The target is an XdhC Rossmann domain-containing protein from an unclassified Paenibacillus.

Target sequence: MVIVGVGDDARLLCSLARRLQWRVTVAYHATGKATRERFPAADELQIIPRFAFEQVDVRGKYVVVMSHNLELDREAVHKMLTPEVQYVGLVGSRYRLEKILEPIRNPGEPERAIEPALLDKLYSPVGLDIGAETPEEIAMSILAEVTAVKNGRSGGFLRDRKGAIRGGGKEASLPASQPSFLNEPTFPESCRV

Starting nanobody, numbered sequentially along the chain: QVQLQESGGGLVQAGESLRLSCAASGGTFTFYAMGWFRQAPGKEREFVASIRISSGTTYAMDFVKGRFTISRDNSKNTLYLQMNSLKPEDTAVYYCAALLAQGRLDRVESYDYWGQGTQVTVSS

The two are predicted to dock like this:
Amino acid sequence: MVIVGVGDDARLLCSLARRLQWRVTVAYHATGKATRERFPAADELQIIPRFAFEQVDVRGKYVVVMSHNLELDREAVHKMLTPEVQYVGLVGSRYRLEKILEPIRNPGEPERAIEPALLDKLYSPVGLDIGAETPEEIAMSILAEVTAVKNGRSGGFLRDRKGAIRGGGKEASLPASQPSFLNEPTFPESCRV
Amino acid sequence: QVQLQESGGGLVQAGESLRLSCAASGGTFTFYAMGWFRQAPGKEREFVASIRISSGTTYAMDFVKGRFTISRDNSKNTLYLQMNSLKPEDTAVYYCAALLAQGRLDRVESYDYWGQGTQVTVSS
């Protein structure tokens, strides 16, 4: 995971992502907040020149953009939405999303235009819709969304999941990434019968 | 389309009161929260107070605590800001904002819809 930002929310997200055993890079320019002391859990603190987000390797990675600076976040989105990235999340409202996207979707300079297909990898407002308000709840909603995207899932309630879970005809197999819990209790037994 | 329209701004003397109103129209959305922000000349827009729509729980900045009260009228779909004991430093354009789904209630960047603003000027 790559985190762009060094606020208290970025610190919290980094700590929680590490508990989920994500390898975490925090990427930002030199500031008083971009320090190892503030990010002890990060696997890497990558200091880059201001706006130089092309220097951050995003191949196969999940990126969360949360600097809260409009110009920095715009540049991060523009540079980090590549064919090789898996996910780019952007904090903020739909209103803020439009202000970020407008100059890069149809700029005065055609070479600055972002490839429209890359926007399919942009998740904004970032996170699952769980009514999150606190920094902890917002971080949880972000990590749940990243996990759902990684696993090809929508993040809905399990009790609302329809159809056979196990033992049904074509549904006899678990999802391709089935965890092997041979000594764990089985899932809802109604689907096994 | 959702529209937010502020009213009730004006010129008052220090120590006086004003009540701002914000009418929400043009949609069937139930907002998660609504709030008031302000912007003084040459300064960034700052959080004043917000209310969670479902519970009526309110949040306010310390610099207005005890002087400003946020409220809403469910029957009129209207948000209010009662401003008492006004000071010259309260002079700003006041904005109504609405948060659709989730986010930090005290952050400008969380809010999806904005009004045009209403001027409040407090003379000494």

All structures and binding effects described here, however reasonable they look, are computed rather than measured.

## Variant 1: D112E

Binder D112, in CDR3, hydrogen bonds to the backbone of target R94. What happens when it is lengthened to glutamate?

Prediction: The variant is expected to bind far worse, and the starting design remains the current lead. No reliable binding position emerges. Since the charge is unchanged, the hydrogen bond may depend on aspartate's shorter reach.

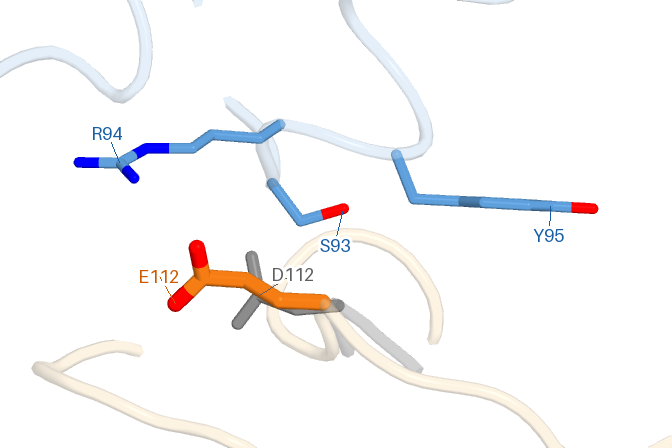
D112E is shown with the old side chain in gray, the new one in orange, and target S93, R94 and Y95 in blue. In every panel, a dashed line is a polar contact in that particular model; only those that persist from model to model count as bonds in the text.

## Variant 2: Q102L

In CDR3, binder Q102 hydrogen bonds to target S141 and the backbone of L128, I130, G131 and A132, while resting against G131 and A132. How does leucine fare here?

Prediction: The predicted effect is strongly negative, so Q102 stays. The complex can no longer be modelled with confidence. Leucine is similar in size but lacks the amide, whose hydrogen bonds probably anchor CDR3 to this target loop.

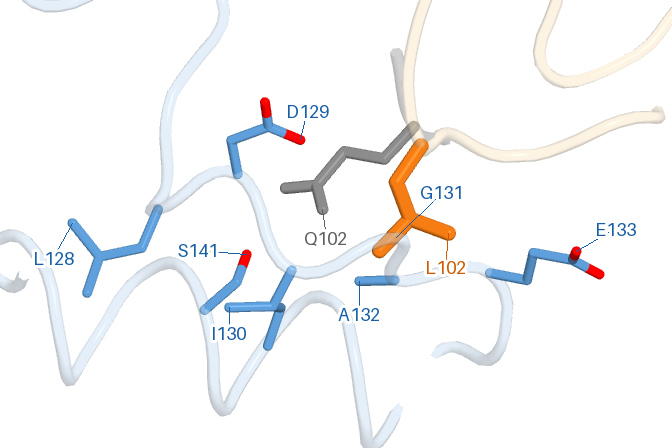
Q102L is laid onto the earlier design's pose, beside target L128 through E133 and S141.

## Variant 3: Y111M

Binder Y111, in CDR3, uses its backbone to hydrogen bond with target S93. What does a switch to methionine do?

Prediction: This variant is predicted to bind worse and is dropped. M111 makes the same backbone bond, so the contacts do not explain the loss.

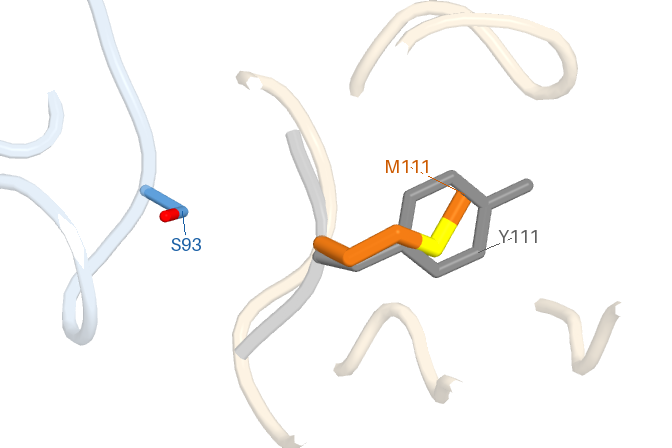
Y111M is shown beside target S93.

## Variant 4: S110Y

Binder S110, in CDR3, only grazes target S93. What follows when it becomes a much larger tyrosine?

Prediction: The predicted effect is positive, and S110Y becomes part of the current lead. Y110 lies against target G92 and I138. Its ring probably covers nonpolar surface that serine is too small to reach.

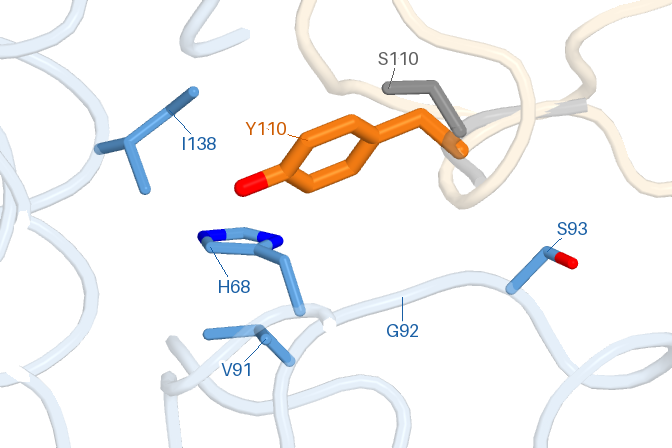
S110Y appears among target H68, V91, G92, S93 and I138.

## Variant 5: Y111L

How does leucine compare with binder Y111, the CDR3 residue whose backbone bonds to target S93?

Prediction: It is predicted to bind worse than the current lead, which keeps Y111. The backbone bond survives, but binder Q102 loses its hydrogen bond to target S141, and binder L105 its packing against target E133. This side chain may therefore influence how the rest of CDR3 sits.

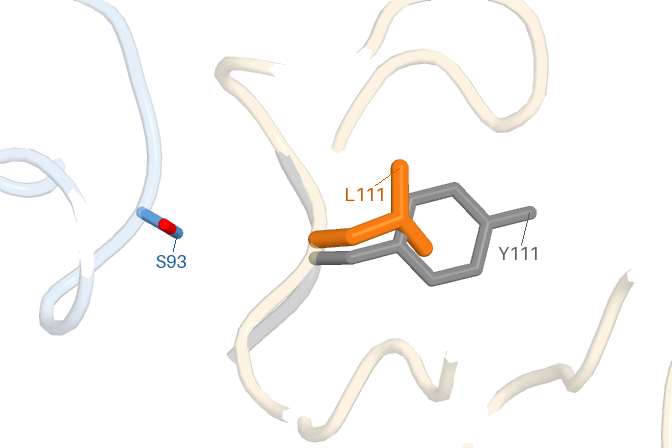
Y111L is drawn with target S93.

## Variant 6: A101G

Binder A101, in CDR3, brushes target D129 and G131. What if glycine takes its place, removing the methyl group?

Prediction: The predicted effect is neutral, and A101 is retained. G101 has no lasting contact with the target, and the methyl group seems to contribute little.

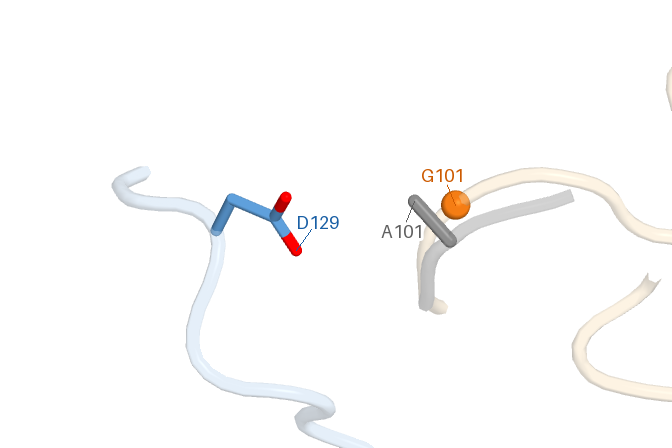
A101G is shown near target D129.

## Variant 7: E109L

Binder E109, in CDR3, touches and hydrogen bonds to target H68, while its backbone bonds to target S93. What comes of exchanging it for leucine?

Prediction: The variant is predicted to bind better, so E109L joins S110Y in the current lead. L109 gives up the hydrogen bond to H68, keeps the bonds to S93, and nestles against target H68, V91, G92 and R96. Binder Y110 shifts from target G92 to V91, and binder D112 gains packing against target R94. Broader nonpolar contact apparently outweighs the lost polar bond.

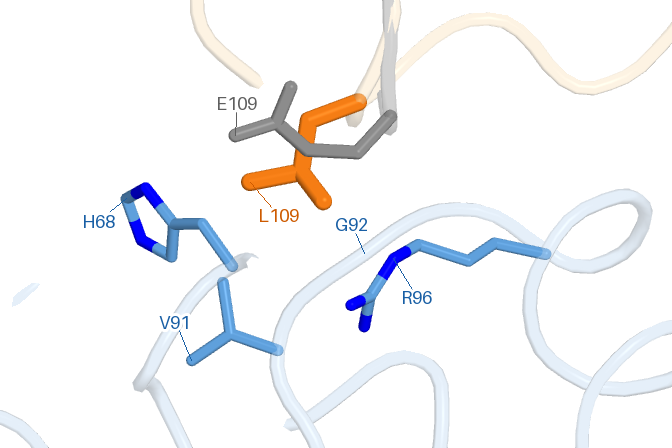
E109L appears with target H68, V91, G92 and R96.

## Variant 8: R52F

In CDR2, binder R52 forms a salt bridge with target E133. How does the design respond to phenylalanine here?

Prediction: The predicted effect is large and negative, and R52 stays. F52 rests against E133 but cannot pair with its charge. Binder Y32 loses its hold on E133, and binder Q102 its packing against target G131. New contacts, including hydrogen bonds from binder S55 to target E133 and binder Y32 to the backbone of target A132, seem unable to make up for the salt bridge.

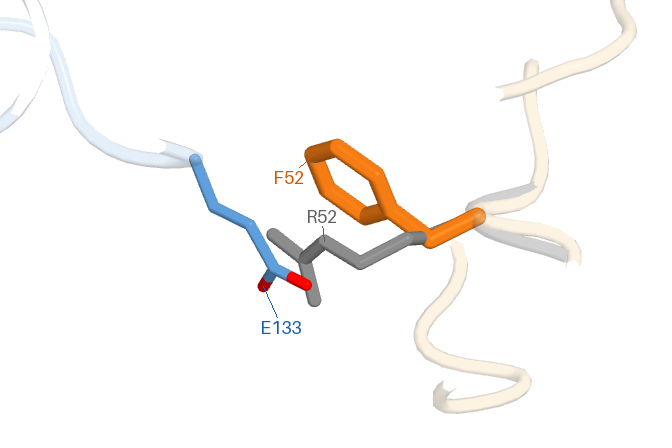
R52F is shown at target E133, with the old binder laid onto the new pose.

## Variant 9: L105W

Binder L105, in CDR3, leans on target E133. What does the bulkier tryptophan do in its place?

Prediction: This design is predicted to bind worse and is set aside. Despite its size, W105 hardly reaches E133, which suggests that the rigid ring cannot settle where leucine does.

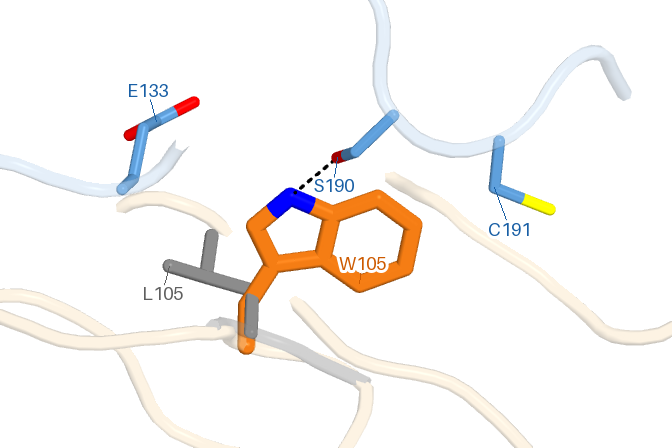
L105W is drawn with target E133, S190 and C191.

## Variant 10: R104P

Binder R104, in CDR3, lies against P135 and I138 of a target helix. What is the effect of proline?

Prediction: The predicted effect is negative, leaving the current lead unchanged. P104 touches I138 but not P135, and binder Y110 also parts from I138. Proline may be too short to cover this patch, or its constrained backbone may distort the loop.

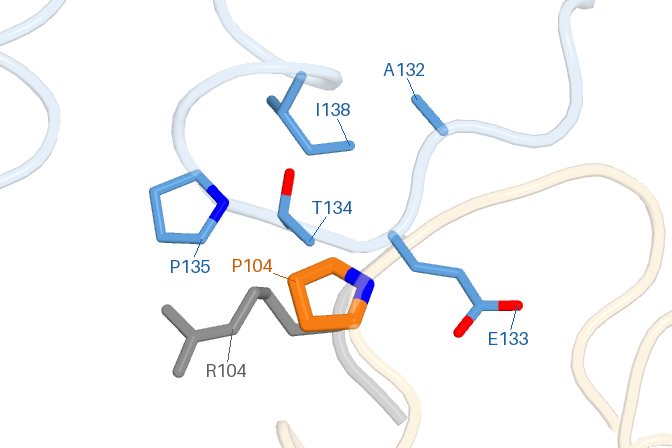
R104P is shown alongside target A132 through P135 and I138.

## Variant 11: Y32D

In CDR1, binder Y32 sits against target G131 and E133, hydrogen bonding to E133 and to the G131 backbone. What happens with aspartate instead?

Prediction: The variant is predicted to bind much worse and is not kept. D32 makes no stable target contact, probably because it is short and shares the negative charge of E133. Binder R52 and Y59 add contacts with E133, but binder L109 and D112 lose packing against target R96 and R94, respectively.

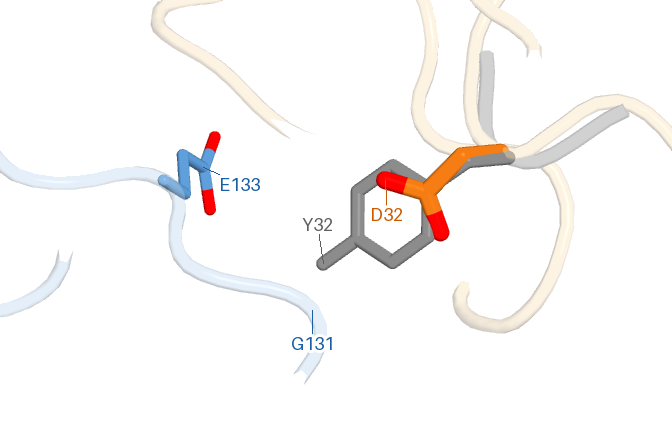
Y32D appears with target G131 and E133.

## Variant 12: Y113F

Binder Y113, in CDR3, makes only glancing contact with target R94. What changes when phenylalanine replaces it?

Prediction: Predicted binding is about the same, and Y113 stays. F113 has no persistent target contact, so the hydroxyl seems unimportant at this position.

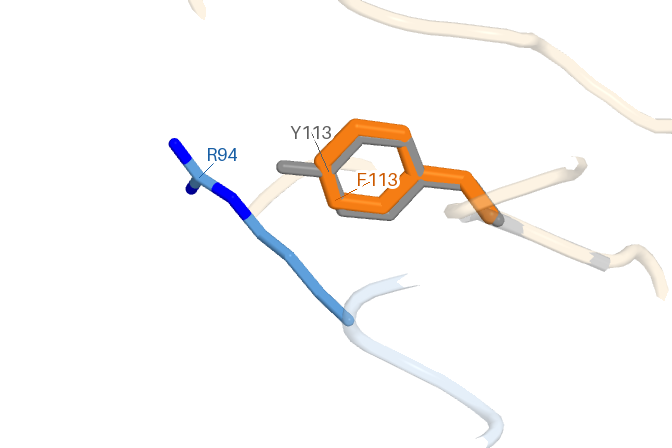
Y113F is shown near target R94.

## Variant 13: Y111F

Binder Y111 meets target S93 through the CDR3 backbone. How does phenylalanine, with the same ring but no hydroxyl, fare there?

Prediction: The predicted effect is strongly negative, and the substitution is discarded. The binder's placement becomes uncertain. Every replacement tried here lacks the hydroxyl, which may help shape the loop, but the contacts do not reveal why phenylalanine costs so much.

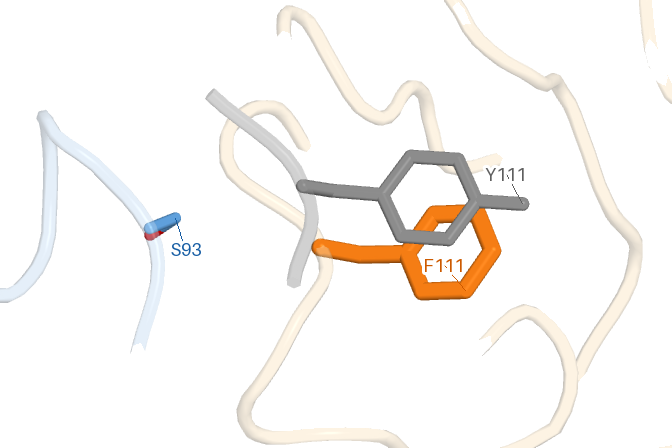
Y111F appears next to target S93.

## Variant 14: R104M

Binder R104 covers target P135 and I138 from CDR3. What if it becomes methionine, which is flexible and uncharged?

Prediction: There is essentially no predicted change, so the current lead keeps R104. M104 covers the same residues. Taken with the proline result, this suggests that a long, flexible side chain matters more here than charge.

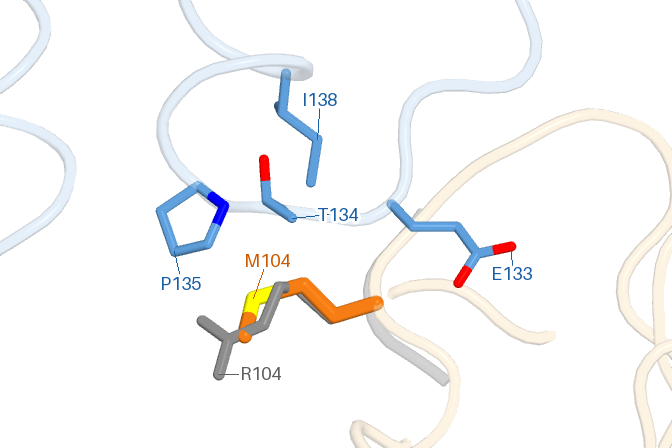
R104M is drawn with target E133, T134, P135 and I138.

## Variant 15: Y32R

Binder Y32, in CDR1, both touches and hydrogen bonds to target G131 and E133. How does arginine compare?

Prediction: It is predicted to bind about equally well and is not adopted. R32 keeps the G131 contacts and forms a salt bridge with E133. Meanwhile, binder L109, Y110 and D112 lose packing against target R96, V91 and R94, respectively, which may cancel any gain. Unlike aspartate, arginine has the reach and hydrogen bond donors that this site seems to need.

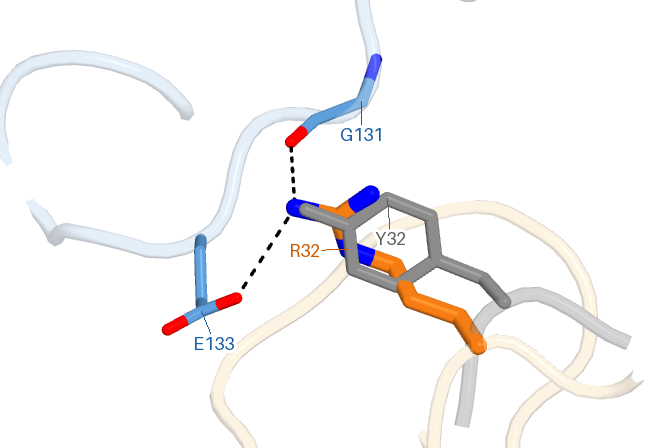
Y32R is shown beside target G131 and E133.

## Variant 16: L109V

Binder L109, in CDR3, fits against target H68, V91, G92 and R96, with its backbone bonded to S93. What results from shortening it to valine?

Prediction: The predicted effect is negative, so L109 remains. V109 retains the other contacts but misses V91, suggesting that leucine's extra length helps fill the site. Binder Y32 also loses packing against target G131, and binder D112 shifts its packing from target R94 to S93.

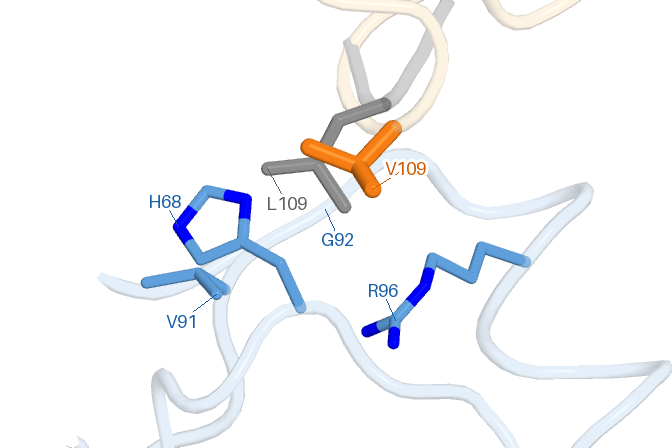
L109V appears among target H68, V91, G92 and R96.

## Variant 17: Y110R

Binder Y110, in CDR3, now rests on target V91 and I138. What does arginine do in this position?

Prediction: This variant is predicted to bind far worse, and Y110 is kept. No dependable arrangement of the complex is found. A charged group is probably a poor match for these nonpolar neighbours.

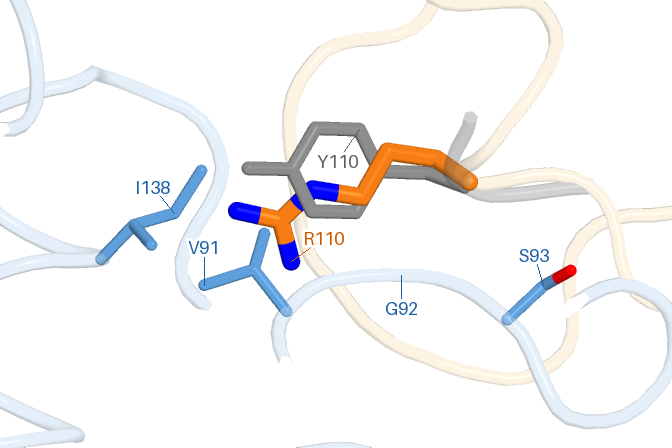
Y110R is laid onto the earlier design's pose, with target V91, G92, S93 and I138.

## The final design

The best design overall is S110Y+E109L. It is predicted to bind far better than the starting nanobody, and its interface is modelled with confidence.

Final sequence: QVQLQESGGGLVQAGESLRLSCAASGGTFTFYAMGWFRQAPGKEREFVASIRISSGTTYAMDFVKGRFTISRDNSKNTLYLQMNSLKPEDTAVYYCAALLAQGRLDRVLYYDYWGQGTQVTVSS

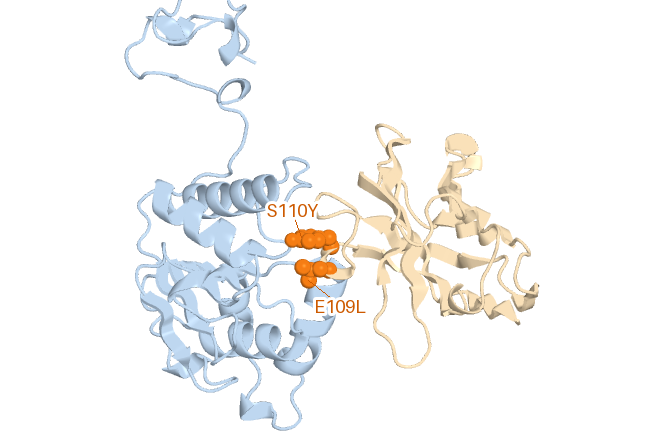
The whole final complex shows the target in pale blue and the binder in pale orange, with the S110Y+E109L side chains as orange spheres.

## What does this target want from a binder?

The predictions favor nonpolar packing from CDR3 around target V91, G92 and I138. Leucine suits binder position 109 better than glutamate or valine, and tyrosine suits 110 better than serine or arginine. At binder position 104, a long side chain such as arginine or methionine covers target P135 and I138.

They also favor keeping the binder's polar anchors: the Q102 amide for the target's L128 to A132 loop, the short D112 for the backbone of target R94, and the positive R52 for target E133. Binder position 32 does best with a long hydrogen bond donor, either tyrosine or arginine. Binder Y111 is preferred to every replacement tried, although only its backbone bonds to the target.

The predictions argue against aspartate at binder position 32, proline at 104, tryptophan at 105 and arginine at 110. Small changes at the peripheral positions 101 and 113 make little difference, whereas equally small ones at 111 and 112 carry a large predicted cost.